Side-chain swaps in a minibinder against an OmpA family protein

The target is an OmpA family protein from Sphingomonadales, and the sequence here may be just one domain of it. The binding site spans helices, strands and loops, combining a patch of leucines and valines with polar groups, including several glutamates and accessible stretches of backbone.

Target sequence: MMRKFAAFALAALLAACQTVPPQTGFSPKQAAALEEAGFHREGENYELGLSDKVLFEFDKSDLTGEATQVIDHLAAVFVSVDIHGAGVQGHTDALGSDEYNQKLSERRALAVRGELVRAGLIPAEVRAQGFGETRPVASNETDEGRAQNRRVVIVVTPADAIPLTN

Starting design, a helical minibinder of 80 residues: MSELLKKLESEIKERERIVEENIDSEAIDFYLIFYIMLQIELKKAKENGASEEELEKIRRFIRRAVSVYRSAQRRLRRRQ

Co-folded model of the target and the binder:
Amino acid sequence: MMRKFAAFALAALLAACQTVPPQTGFSPKQAAALEEAGFHREGENYELGLSDKVLFEFDKSDLTGEATQVIDHLAAVFVSVDIHGAGVQGHTDALGSDEYNQKLSERRALAVRGELVRAGLIPAEVRAQGFGETRPVASNETDEGRAQNRRVVIVVTPADAIPLTN
Amino acid sequence: MSELLKKLESEIKERERIVEENIDSEAIDFYLIFYIMLQIELKKAKENGASEEELEKIRRFIRRAVSVYRSAQRRLRRRQ
């Protein structure tokens, strides 16, 4: 049953004195920690994009030692401010077949997810998805653009930042 | 610790130069890794009993690195 709008307005006024208003984003502590860790606000989410070259050995989906340290640090940051989950999105450039790129992006997203889980996040709260070449952020016609497209994006949504009940 | 601090200072100067000369997403991402490694070094130094003076030097490196990283991200977005 949907709550009455008048009741929400009154509750919001009272909440300014005693309780946090309904979730519309991230707490100041969460926002500060994410920004300090390198995330930027993108719409209603926080996102951190890392190039595949930083994260993986050439043409592989195994994390480098440095990448592992970065992911472990991010997981520790999330836990420290009660961020329970994240989305991990894999992306490629447009070179290669669609099927190859889809599978590669999925494996890479799963590798980052796996490390987040090993570092302390709850498996059910970490999502992984490959997008292959379908979500470019730069031109696939240049080396520089393709390098920007070959990336993994870690996404933290407001839902990931709501304390888990019970 | 003195040798570590000299190494970190040298590394931050080199990393800043690379980002300033070659503004692209990969250079910025490598700089982020360096920034996070500084936070790891601070934690290790605390665990090993480093003096507050030594810890504060590492904290200053961290603050400098955050500023460079944020500036580089803004510059990259403007190129797009």

The binder makes most of its contacts through its second helix, which lies across target L48, L50, V54 and V70 and also reaches target E36, H73 and Q148. All structures and binding effects below are computed estimates that only experiments could confirm. Each mutant is made from, and compared with, the best design so far.

1. Y35H replaces a second-helix tyrosine that rests against target E36 and hydrogen-bonds to its backbone. Relative to the starting design, the swap makes the predicted interaction neither stronger nor weaker. Histidine keeps the backbone bond and leans on target A37, while binder S25 gains hydrogen bonds to target E144. Either polar ring seems able to do the job, and Y35 stays.

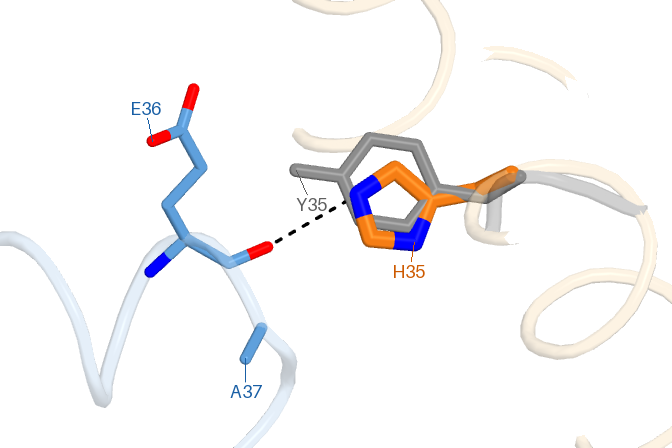
Y35H beside target E36 and A37, with the old side chain gray, the new one orange and target residues blue. In every panel, a dashed line is a polar contact in that particular model; the discussion ignores those that don't recur across predictions.

2. D24T changes a loop aspartate, just before the second helix, that has no consistent target contact. With this swap, recognition of the target is expected to improve. Threonine sits against target E144, the backbone of binder S25 hydrogen-bonds to that glutamate, and binder I40 reaches target H73. Removing a negative charge near a glutamate probably helps the loop settle. D24T is carried forward.

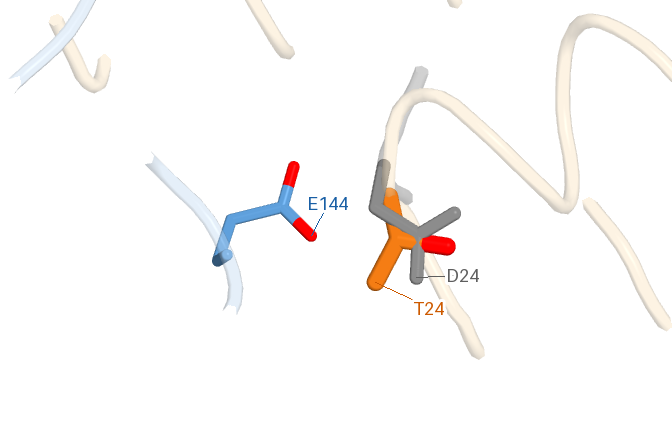
D24T and target E144.

3. S25W puts tryptophan at the start of the second helix, where serine touches target Q148 and bonds through its backbone to target E144. If we introduce it, we see much looser predicted binding. Tryptophan still meets target Q148, but the E144 bond disappears, as do the contacts of binder L32 with target L50 and binder Q80 with target Q148. The bulky ring may shift the binder out of place, so S25 stays.

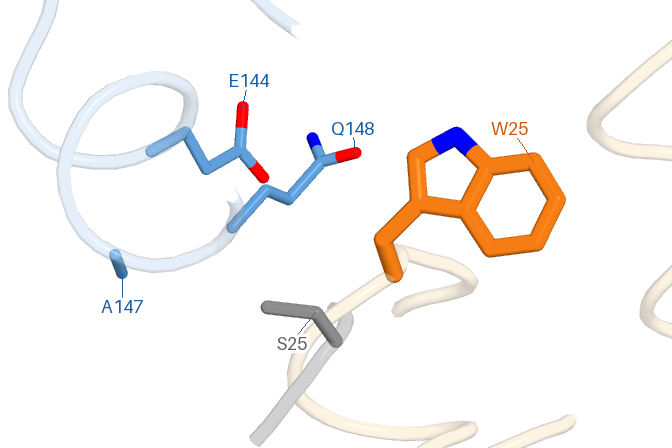
S25W with target E144, A147 and Q148.

4. Y69K replaces a third-helix tyrosine that only grazes target G38 and L48. In the model, this mutant looks like a far worse binder than the best design so far, and it cannot be placed reliably on the target. Such light contacts don't explain the loss, though the ring might support the binder's own fold. Y69 is kept.

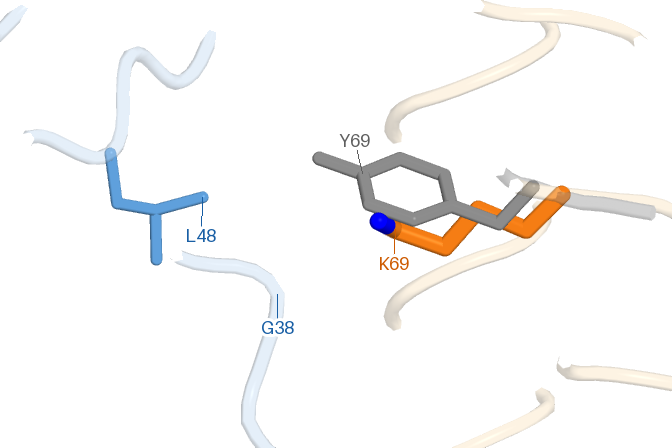
Y69K near target G38 and L48.

5. Q39K alters a second-helix glutamine that lies against target H73 and hydrogen-bonds to both that histidine and the backbone of target E36. The predicted outcome is a much looser binder, with no dependable bound arrangement. An amide can both donate and accept hydrogen bonds, whereas lysine only donates and adds length and charge, which probably suits these partners poorly. The swap is dropped.

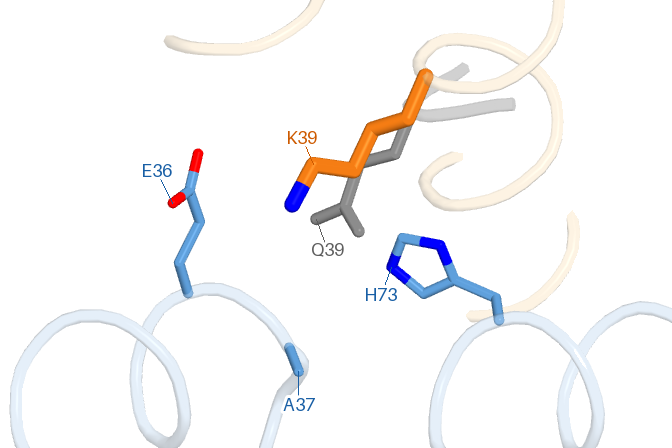
Q39K with target E36, A37 and H73.

6. I36R puts arginine in the middle of the second helix, where isoleucine nestles against target V70 and H73. Computed affinity after the swap stands far below that of the best design so far. The mutant's position on the target is uncertain, but a likely cause is the cost of burying a long, charged side chain where a compact hydrophobic one fits. I36 stays.

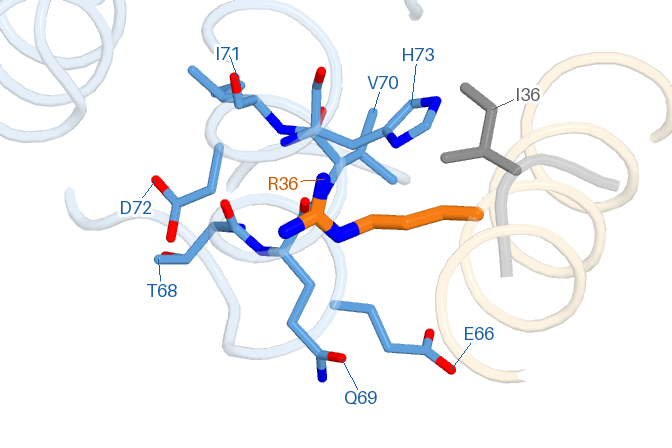
I36R laid onto the earlier design's pose, with target residues including Q69, V70 and H73.

7. T24S removes a methyl group from the loop threonine that rests on target E144. Relative to the best design so far, this makes the modelled interaction weaker. Serine only brushes the glutamate, which suggests that threonine offers useful shape as well as a lack of charge. T24 remains.

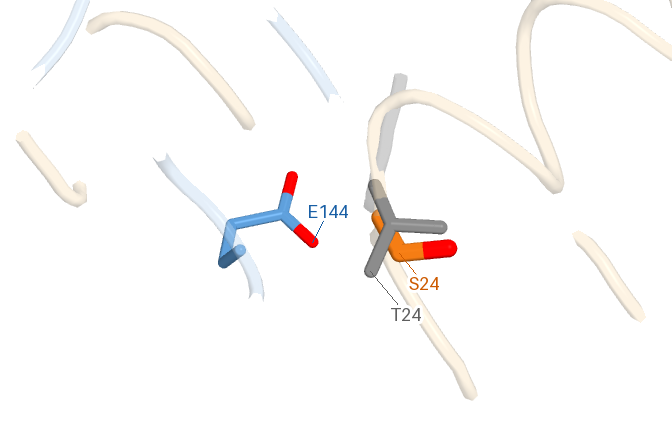
T24S beside target E144.

8. D29V replaces a second-helix aspartate that touches target V54 and hydrogen-bonds to the side chain and backbone of target S51. Should this swap be made, recognition is predicted to deteriorate sharply. No trustworthy complex emerges. Valine's side chain cannot hydrogen-bond, so it would probably cover the polar groups of target S51 without satisfying them. D29 is kept.

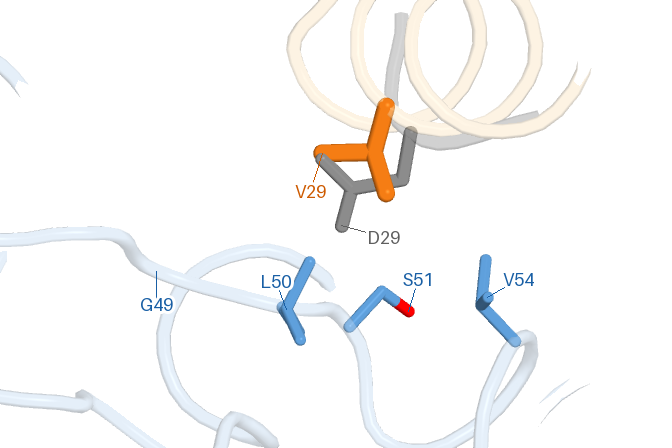
D29V with target G49, L50, S51 and V54.

9. I40V shortens a second-helix isoleucine that contacts target Q69 and H73. If we introduce it, we expect looser binding. Valine holds no lasting contact with the target, although binder D29 now presses against target S51. Isoleucine's extra carbon seems to supply the necessary reach, and I40 stays.

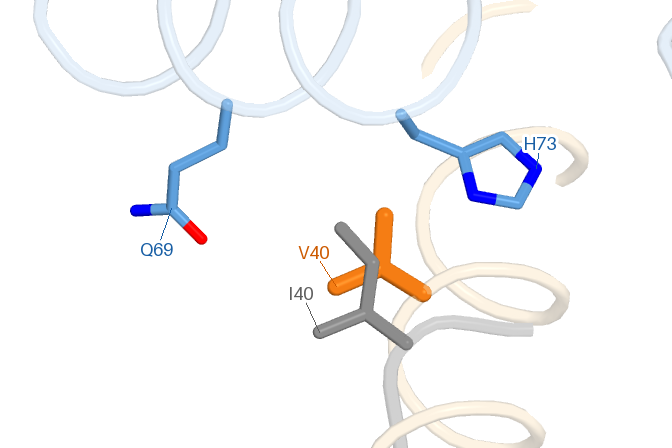
I40V near target Q69 and H73.

10. F30I exchanges a second-helix phenylalanine, which lies on target V54, for a smaller hydrophobic residue. The computed mutant looks like neither a better nor a worse binder. Isoleucine makes only glancing contact with target V54, while binder D29 again closes up against target S51. The aromatic ring appears dispensable, but with nothing gained, F30 remains.

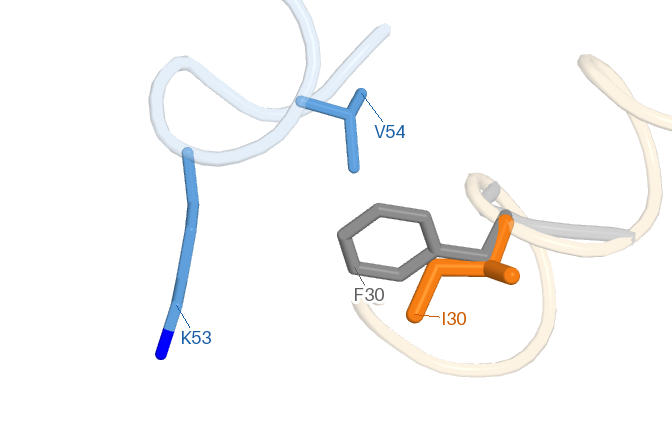
F30I with target K53 and V54.

11. Q39E returns to the glutamine that bonds to target H73 and the backbone of target E36, keeping its shape but making it acidic. The prediction is a binder much looser than the best design so far. Glutamate still touches target H73, but loses the hydrogen bonds and brings a negative charge close to target E36. Since lysine also fares badly, the neutral amide seems to be what matters. Q39 stays.

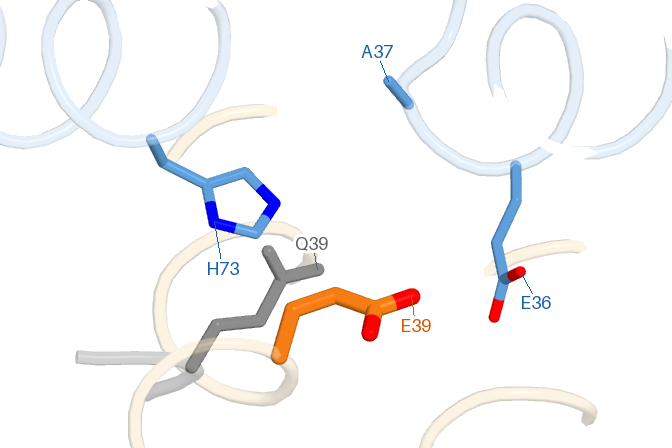
Q39E beside target E36, A37 and H73.

12. T24H puts a ring in place of the loop threonine next to target E144. Predicted affinity afterward stands below that of the best design so far. Histidine still meets the glutamate, and binder Y69 gains a bond to the backbone of target G38. However, binder S25 loses its backbone bond to target E144, and binder I40 loses contact with target H73. Both arrived with threonine, which may seat the loop better and is retained.

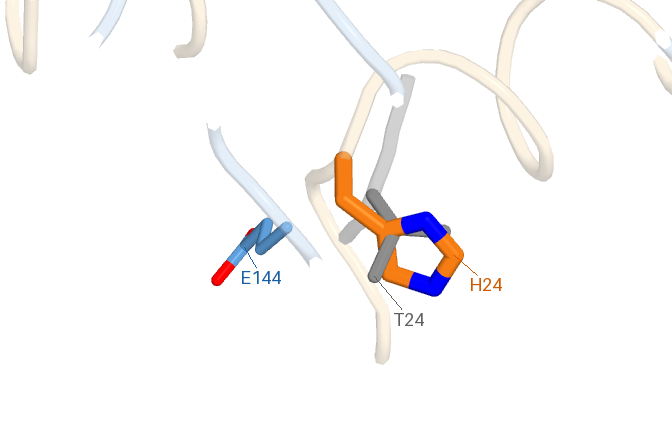
T24H and target E144.

13. V66N changes a third-helix valine that makes no regular contact with the target. Relative to the best design so far, the swap makes the predicted interaction stronger. Asparagine has no regular target contact either, and binder Q39 no longer lies closely against target H73, so the contacts don't explain the gain. V66N is carried forward alongside D24T.

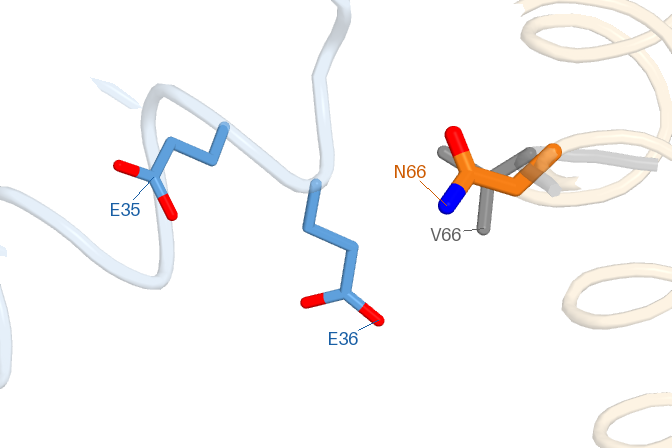
V66N with target E35 and E36.

14. L32Y enlarges a second-helix leucine that sits on target L50. With this swap, recognition is expected to improve greatly. Tyrosine covers target L48 as well as L50 and hydrogen-bonds to the backbone of target A37. Binder D29 also gains contact with target L50, and binder I36 with target A37. The ring probably fills out the hydrophobic patch while its hydroxyl finds a partner at the edge. L32Y joins the best design so far.

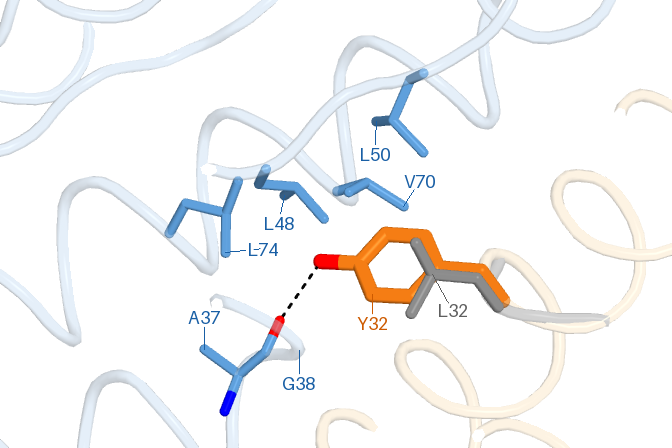
L32Y among target A37, G38, L48, L50, V70 and L74.

15. N66L puts leucine at the third-helix position where asparagine has no stable target contact. If we introduce it, predicted binding holds steady. Leucine skims target E35, binder R70 touches target G38 and bonds to its backbone, and binder I36 loses contact with target A37. Because leucine does about as well as asparagine, polarity alone is unlikely to explain the earlier gain over valine. N66 stays.

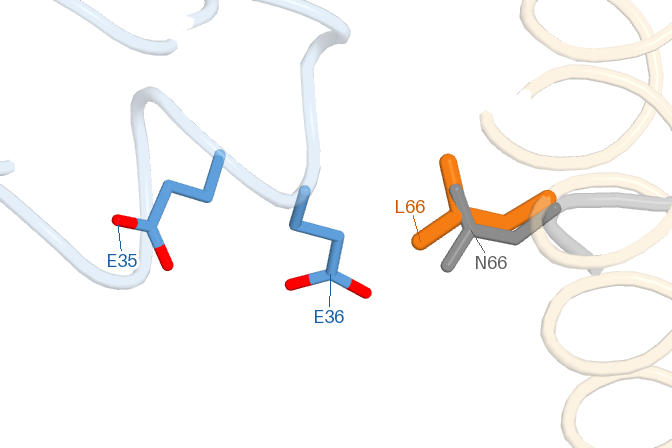
N66L near target E35 and E36.

16. D29S shrinks the aspartate that hydrogen-bonds to target S51 and now touches target L50 and V54. In the model, this mutant looks about as good a binder as the best design so far. Serine keeps the bond to the backbone of target S51 and contacts target S51 and V54, though binder S25 loses its side-chain bond to target E144. Together with the valine result, this suggests that hydrogen bonding matters more here than charge. D29 remains.

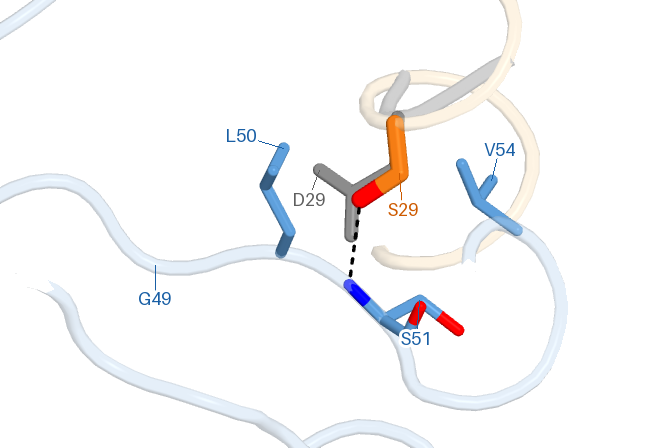
D29S beside target G49, L50, S51 and V54.

The best design overall carries D24T, L32Y and V66N. It is predicted to bind far better than the starting design, and its interface is modelled with confidence.

Final sequence: MSELLKKLESEIKERERIVEENITSEAIDFYYIFYIMLQIELKKAKENGASEEELEKIRRFIRRANSVYRSAQRRLRRRQ

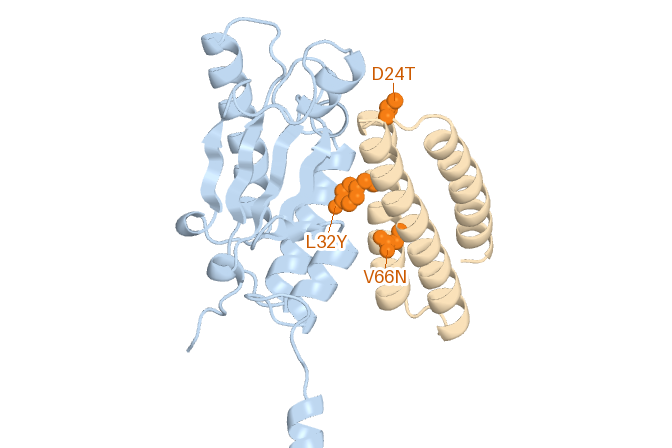
The whole final complex, with the target pale blue, the binder pale orange and side chains that differ from the start as orange spheres.

For this target, the predictions favor a helix with a hydrophobic center and well-placed hydrogen bonds around it. Tyrosine at binder position 32 gives the largest gain, reaching both the target's L48 and L50 and its A37 backbone. Isoleucine suits binder position 36, against target V70 and H73, and position 40, against target Q69 and H73. Binder position 29 wants a short hydrogen-bonding side chain, aspartate or serine, for target S51, while position 39 wants neutral glutamine between target H73 and the E36 backbone. Beside target E144, threonine is the best residue tried at binder position 24, with a small serine following at 25.

There is some latitude at binder positions 30 (phenylalanine or isoleucine), 35 (tyrosine or histidine) and 66 (asparagine or leucine). The predictions argue against bulk at 25, valine at 29, arginine at 36, either charge at 39 and a shorter side chain at 40. They also favor keeping binder Y69 over lysine, a reminder that a residue with little target contact can still matter.